Client: The target is an arylsulfatase regulator from Eubacteriales.

Target sequence: MAEKYPLLKKFHKPEFKGINHLVQTGELYLPSYDTCPACKTEWVFDLYGDIYGCTATTGQNQYKLGTYFPVFQLEANEVKEWQERSVLTIPECQDCEVSLICGGGCGAVAKDRLGKVQAPDCHPIKELLTIGLNYYGEDLLKIG

Starting minibinder: QREIEIDGVPIRIERPPNHPDGRLLSFDAAALDRLSLERLAQVAALLGEDYVIVIANVEDPERAARRFGRRFRQ

The two are predicted to dock like this:
């Protein structure tokens, strides 16, 4: 396969959970209790009358939250689990040192892998921060 | 990714990451009373059958759902 645009690597600015943002602006991101908008600020209504909590789950029967046609119905207990999900309610996140940088991850991934929404979607946040500090080391020294 | 305006409401048109043949039509829930759902449905029909409607900042999903349910009675 032909090599992609050769300058792409110069434009690749990995975030490393906010280290690039710190380099660019001099500020850290605000703490995040919850990175997943499903059933909180985001809702999906498809062409078949079905309701989902986000685009990542749309069309997958195991994630269907209800219907809006012909009759409005929601799986109230499931919706409540999505709405209450945060690093404050996920047991494994309550003791996690980086929970407020992480925000608990994706609820759909958690449910797929661990069978419940109130479970973490863990990423190697400490490792990403370490790599980011090394990758942007010289740039970070310039922020002063 | 494209943005259009219907009745003064910005509508974002995107390709969903998990459904490359689909389209997302998203807008802020505060605009529900201003937005002509008939005009939105006409735009969605031009995009094909695999569109979904994403509403941001929804406080009352049942009210939003009832407005979209009326679209099935054309």
């Amino acid at each position: 396969m032909a090599e992609k645009y050769p300058l792409l690597k110069k434009f690749h600015k990995p975030e490393f959970k906010g280290i690039n943002h710190l380099v660019q602006t001099g500020e850290l991101y605000l703490p995040s209790y919850d990175t997943c908008p499903a059933c909180k600020t985001e809702w999906v209504f498809d062409l078949y009358g079905d309701i989902y909590g986000c685009t990542a789950t749309t069309g997958q029967n195991q994630y269907k939250l209800g219907t809006y046609f012909p009759v409005f119905q929601l799986e109230a207990n499931e919706v409540k689990e999505w709405q209450e999900r945060s690093v404050l309610t996920i047991p494994e996140c309550q003791d996690c040192e980086v929970s407020l940088i992480c925000g608990g991850g994706c609820g759909a991934v958690a449910k797929d892998r661990l069978g419940k929404v109130q479970a973490p979607d863990c990423h190697p946040i400490k490792e990403l921060l370490t790599i980011g500090l090394n990758y942007y080391g010289e740039d970070l020294l310039k922020i002063g | 990714q494209r943005e259009i305006e219907i009745d003064g409401v910005p509508i974002r048109i995107e390709r969903p990451p998990n459904h490359p043949d689909g389209r997302l039509l998203s807008f802020d829930a505060a605009a529900l009373d201003r937005l002509s759902l008939e005009r939105l449905a006409q735009v969605a029909a031009l995009l094909g059958e695999d569109y979904v409607i994403v509403i941001a900042n929804v406080e009352d999903p049942e009210r939003a759902a009832r407005r979209f349910g009326r679209r099935f009675r054309q």

Consultant: Every structure and binding outcome here comes from computation, not measurement.

Client: Should I prioritize a binder carrying P61Y and A65F?

Consultant: No, predicted binding falls. In the starting design, Pro61 rests on target Trp43, and Ala65 on target Phe45, Tyr68 and Phe72. The variant has no reliable pose. Two large rings may crowd this aromatic patch, though either could be responsible.

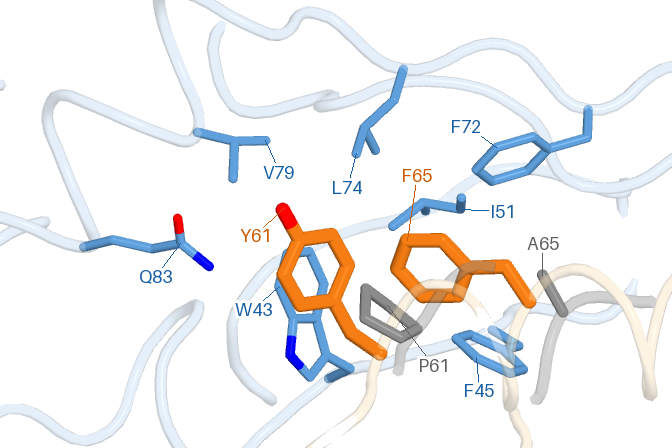
P61Y and A65F near target Trp43, Phe45 and Phe72, with old side chains gray, new ones orange and target residues blue. Dashes in these pictures mark polar contacts in a single prediction; only those that persist from model to model count as bonds in the text.

Client: If the starting design acquires F72L, which way does binding move?

Consultant: Upward, the predictions say. Binder Leu72 keeps the phenylalanine's contacts with target Tyr68 and Phe69, and binder His19 gains contact with target Gly59. A smaller, flexible hydrophobic side chain may settle more easily against those rings. This becomes the incumbent.

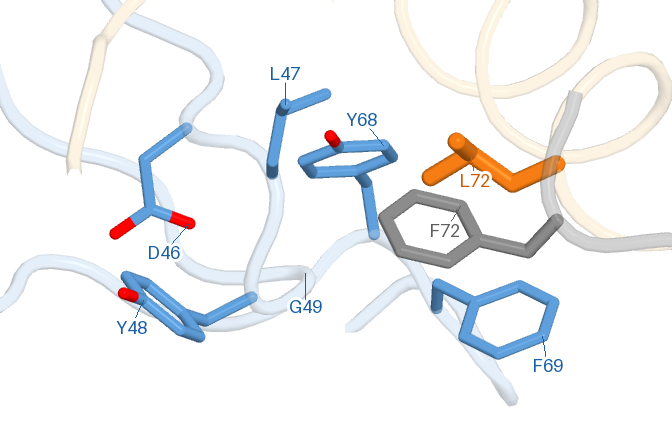
F72L beside target Tyr68 and Phe69.

Client: Do Y51E and P61S reduce the hold on the target?

Consultant: Yes, the predicted hold is greatly reduced, and no dependable pose emerges. Binder Tyr51 has no consistent contact in the incumbent, while Pro61 lies against target Trp43. Small, polar serine may cover that ring poorly, but glutamate's new charge could also matter.

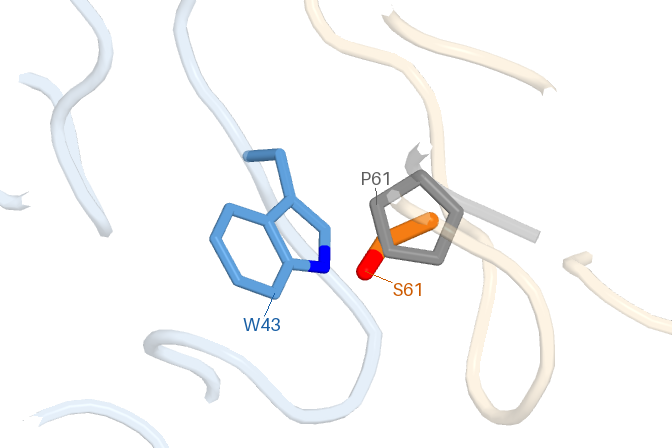
P61S beside target Trp43.

Client: Predict the consequence of H19N, E62P and L72F for target engagement.

Consultant: Much weaker predicted engagement, with the pose left uncertain. Binder His19 had hydrogen-bonded to target Thr58's backbone, and Glu62 had leaned on target Phe72. Proline could disturb the binder's third helix, and L72F undoes the earlier gain, but their effects cannot be separated.

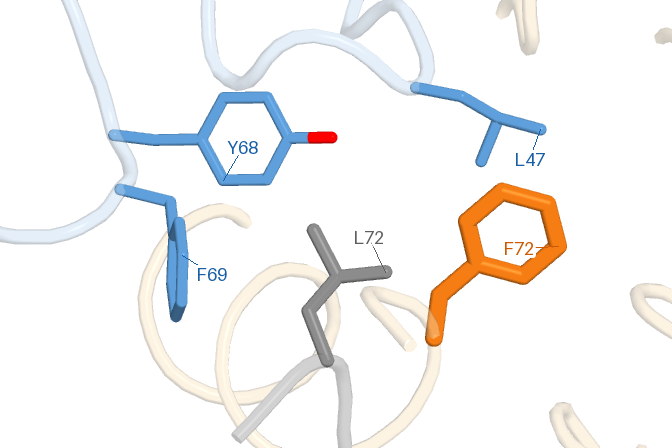
L72F near target Tyr68 and Phe69, with the variant overlaid on the earlier pose.

Client: True or false: relative to the incumbent, P61I with G69W favors binding.

Consultant: False; the pair is predicted to disfavor it. Binder Pro61 touches target Trp43, and Gly69 only grazes target Tyr68 and Phe69. The variant cannot be placed reliably. Tryptophan may need more room than glycine leaves, though this trial cannot clear isoleucine.

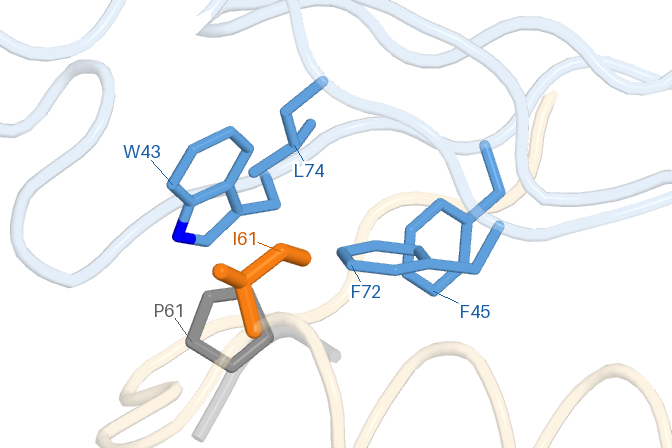
P61I near target Trp43, Phe45 and Leu74.

Client: Evaluate the effect of L24G, P61I and F68L on affinity.

Consultant: Predicted affinity increases, and all three carry forward. Binder Ile61 reaches beyond target Trp43 to Phe45 and Leu74, while Leu68 preserves contact with target Phe45 and Tyr68. Binder Gly24 nearly lets go of target Thr55, which binder Pro16 now meets, and binder Ala64 and Ala65 leave target Phe45. Isoleucine's broader hydrophobic coverage plausibly helps, without being isolated. Its success here points suspicion at G69W in the previous trial.

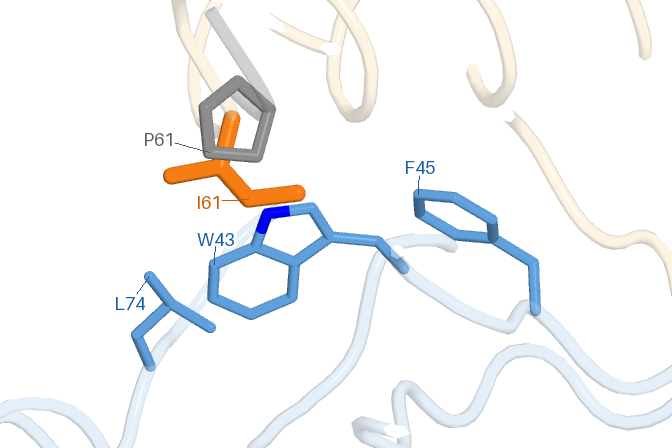
P61I against target Trp43, Phe45 and Leu74.

Client: Is a binder with I53P, E62L and G69A worth prioritizing?

Consultant: No, predicted binding falls sharply, leaving no trustworthy pose. Binder Ile53 pairs its backbone with target Phe45, joining strand to strand. Proline lacks the amide hydrogen such pairing uses, making it the likeliest culprit, although the helix changes facing target Phe72, Tyr68 and Phe69 may contribute.

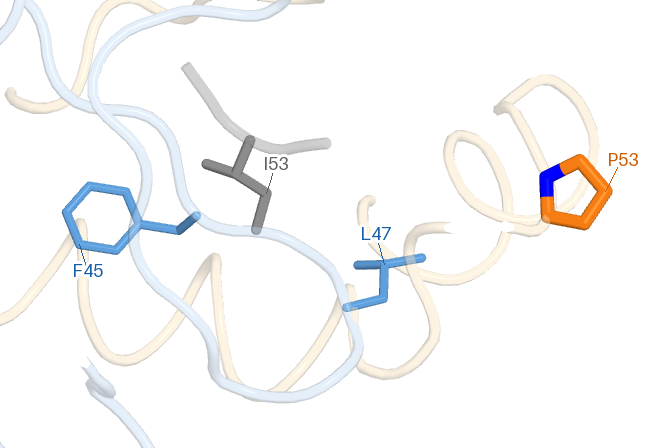
I53P near target Phe45 and Leu47, with the variant overlaid on the earlier pose.

Client: Suppose the incumbent acquires A65R. Where does binding go?

Consultant: Steeply downward in the prediction. Binder Ala65 sits against target Phe72, and arginine alone is enough to lose a well-defined pose. The position seems too confined for a long, charged side chain, consistent with the earlier setback involving bulky phenylalanine there.

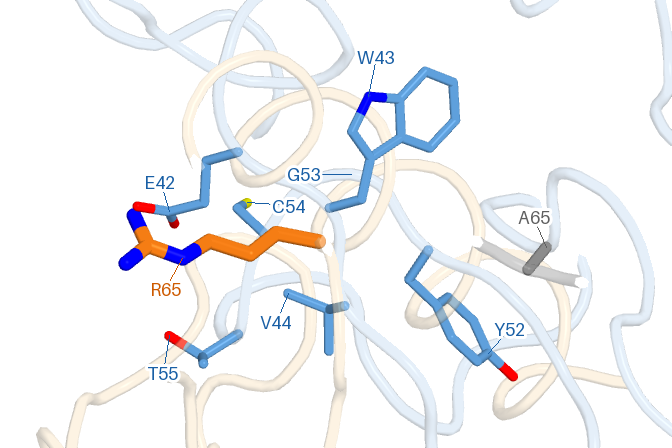
A65R with the variant overlaid on the earlier pose, showing target residues including Trp43, Val44 and Tyr52.

Client: Do P16T and E62Y loosen the binder's hold?

Consultant: Yes, the modelled hold is reduced. Binder Thr16 still meets target Thr55, and Tyr62 adds target Leu74 to its contact with Phe72. However, binder Arg66 loses target Phe72, and binder Glu14 comes close to target Glu42. Repulsion between those negative charges may offset the extra packing.

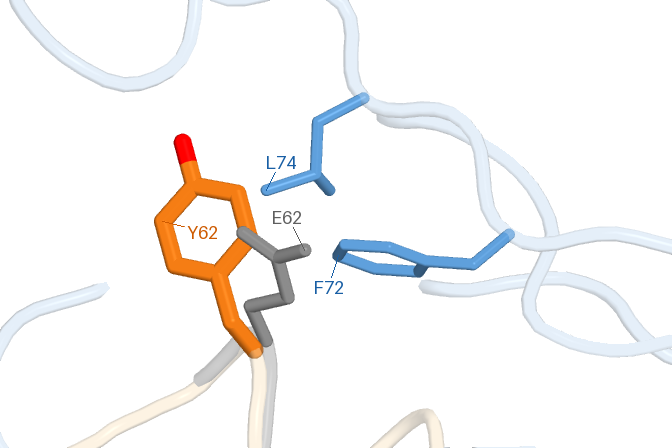
E62Y beside target Phe72 and Leu74.

Client: What happens to engagement with I55V, I61L and L72M?

Consultant: It is predicted to be far weaker. Binder positions 55 and 61 keep their partners, and Met72 touches target Phe69 as well as Tyr68. Binder Val58 does lose its backbone hydrogen bond with target Thr41, perhaps loosening the end of the strand pairing. Otherwise, the contacts explain little of so large a drop.

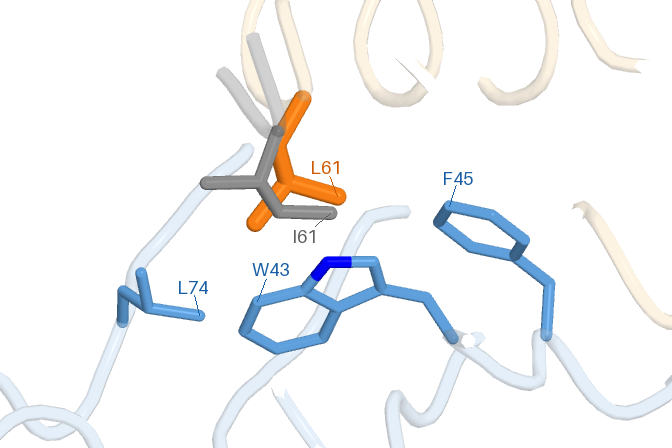
I61L against target Trp43, Phe45 and Leu74.

Client: True or false: H19R with E49P favors binding over the incumbent.

Consultant: True, as computed, so this is the new incumbent. Binder His19 had hydrogen-bonded to target Ala56's backbone, whereas Arg19 only brushes target Thr58 and Gly59. Binder Pro17 now rests on target Ala56, and Pro49 gives up glutamate's faint contact with target Tyr48. The contacts hardly explain the gain; proline might usefully stiffen its loop.

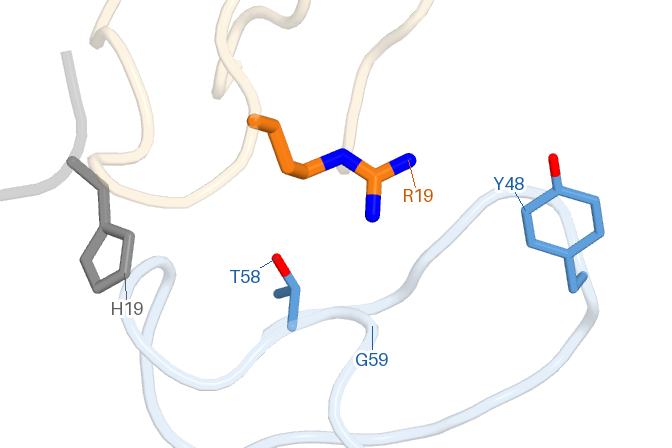
H19R near target Thr58 and Gly59, with the old binder overlaid on the new pose.

Client: How do R19A, I53V and L72M affect affinity?

Consultant: Predicted affinity decreases greatly. Binder Ala19 has no lasting target contact, Val53 retains the backbone bond with target Phe45, and Met72 trades target Tyr68 for Phe69. Both trials containing L72M fare badly, which casts suspicion on methionine without isolating it.

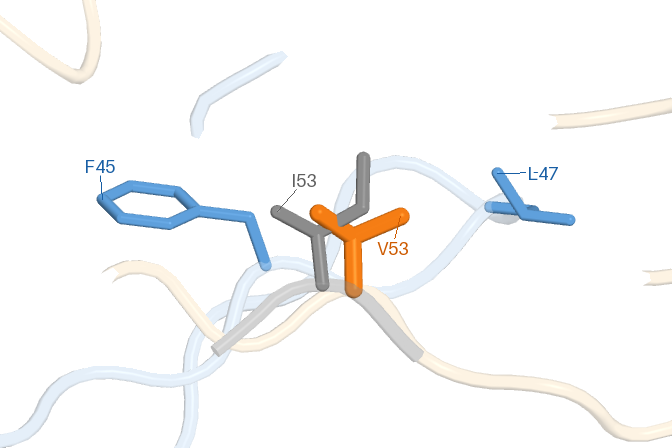
I53V near target Phe45 and Leu47.

Client: Should R19S, V52L and L68F be a priority?

Consultant: No, expected binding falls a long way. Binder Leu52 adds target Thr55 to valine's partners, target Val44, Asp46 and Thr58, while binder Phe68 keeps leucine's contacts. But binder Ser19 makes no stable contact, and Asn18 loses its hydrogen bond to target Ala56's backbone. Shortening Arg19 may unsettle this loop, as the previous trial also suggests, though neither tests it alone.

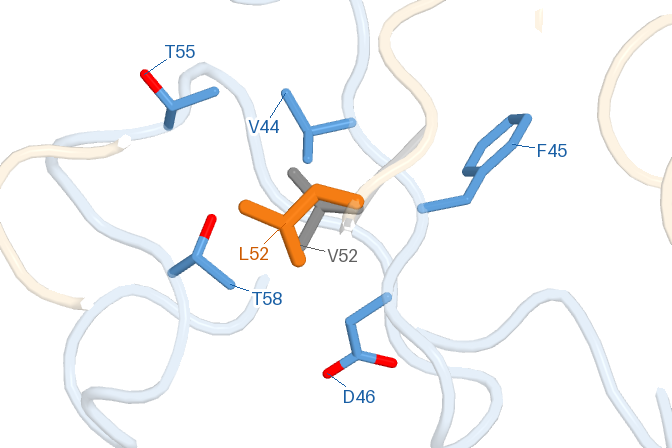
V52L among target Val44, Asp46, Thr55 and Thr58.

Client: If the incumbent takes on Y51T, I55V and R73P, which way does binding move?

Consultant: Upward in the model, and all three are kept. Binder Thr51 largely withdraws from target Leu47, which binder Ala44 now meets, and binder Pro49 gains a backbone hydrogen bond to target Tyr48. Binder Pro73 gives up arginine's bond to target Pro70 but lies against target Tyr68 as well as Phe69, a surface suited to its nonpolar ring. Binder Val55 still pairs with target Trp43 and touches Phe45, so valine looks tolerated despite its earlier losing combination. Credit cannot go to any one mutation.

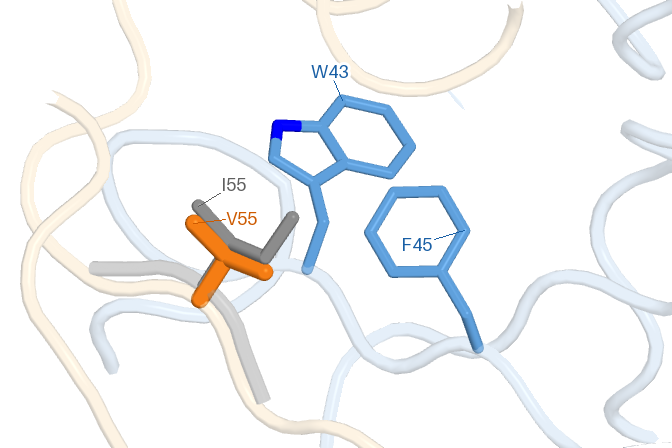
I55V beside target Trp43 and Phe45.

Client: Does N57S weaken the hold?

Consultant: No, the predicted hold is essentially unaffected, and the incumbent keeps Asn57. Both residues bond to target Thr41 backbone to backbone, which probably explains why this side-chain swap matters little.

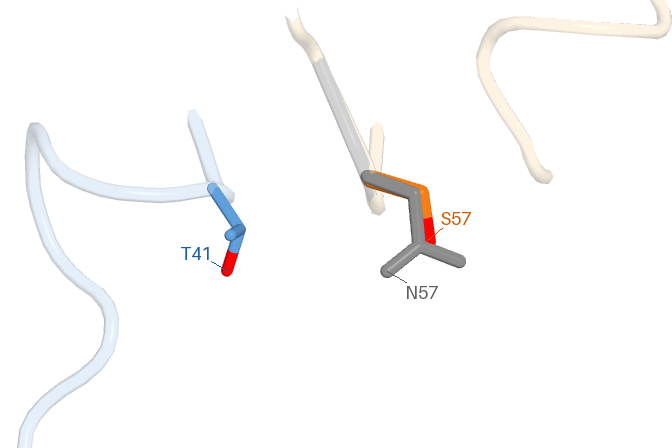
N57S beside target Thr41.

Client: Predict what N57R, V58M and A65Q do to engagement.

Consultant: Far weaker engagement is expected. The pose shifts, and binder positions 57 and 58 both lose their backbone bonds with target Thr41. Binder Met58 spreads across target Trp43, Phe45 and Phe72, while Gln65 loses alanine's contact with target Phe72. Binder contacts with target Ala56, Leu47 and Tyr48 also go. The larger side chains may pry the binder out of position.

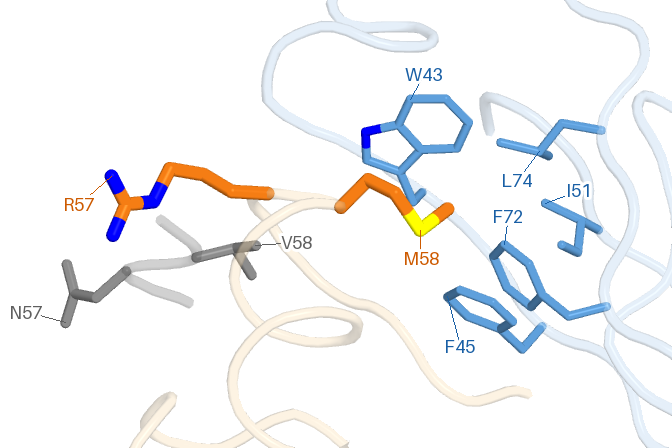
N57R and V58M near target Trp43, Phe45 and Phe72, with the old binder overlaid on the new pose.

Client: Which design is best overall?

Consultant: The incumbent carrying H19R, L24G, E49P, Y51T, I55V, P61I, F68L, F72L and R73P. Its predicted binding is far better than the start's, with a confidently modelled interface.

Final sequence: QREIEIDGVPIRIERPPNRPDGRGLSFDAAALDRLSLERLAQVAALLGPDTVIVVANVEDIERAARRLGRRLPQ

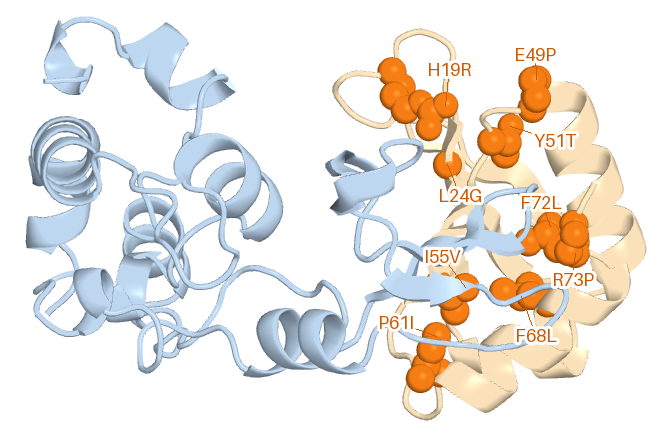
The final complex, with the target pale blue, the binder pale orange and side chains that differ from the start as orange spheres.

Client: What does this target want from a binder?

Consultant: The predictions favor strand pairing backed by hydrophobic packing. Binder Ile53, Val55, Asn57 and Val58 make backbone bonds with target Phe45, Trp43 and Thr41. Compact valines at binder positions 52, 54, 55 and 58 cover that stretch, and position 57 accepts asparagine or serine.

Against the target's aromatic patch, they favor aliphatic binder residues: Ile61 on Trp43, Phe45 and Phe72, small Ala65 on Phe72, Leu68 on Phe45 and Tyr68, and Leu72 with Pro73 around Tyr68 and Phe69. At the edges, binder Pro16 and Pro17 cover target Thr55, and binder Arg19 hydrogen-bonds to target Thr58 in the final model.

The clearest things to avoid are arginine at binder position 65 and phenylalanine at 72, each tested alone. Combined mutations also caution against proline in the pairing strand, bulk at 65 or 69, methionine at 72, a short side chain at 19, and negative charge near target Glu42.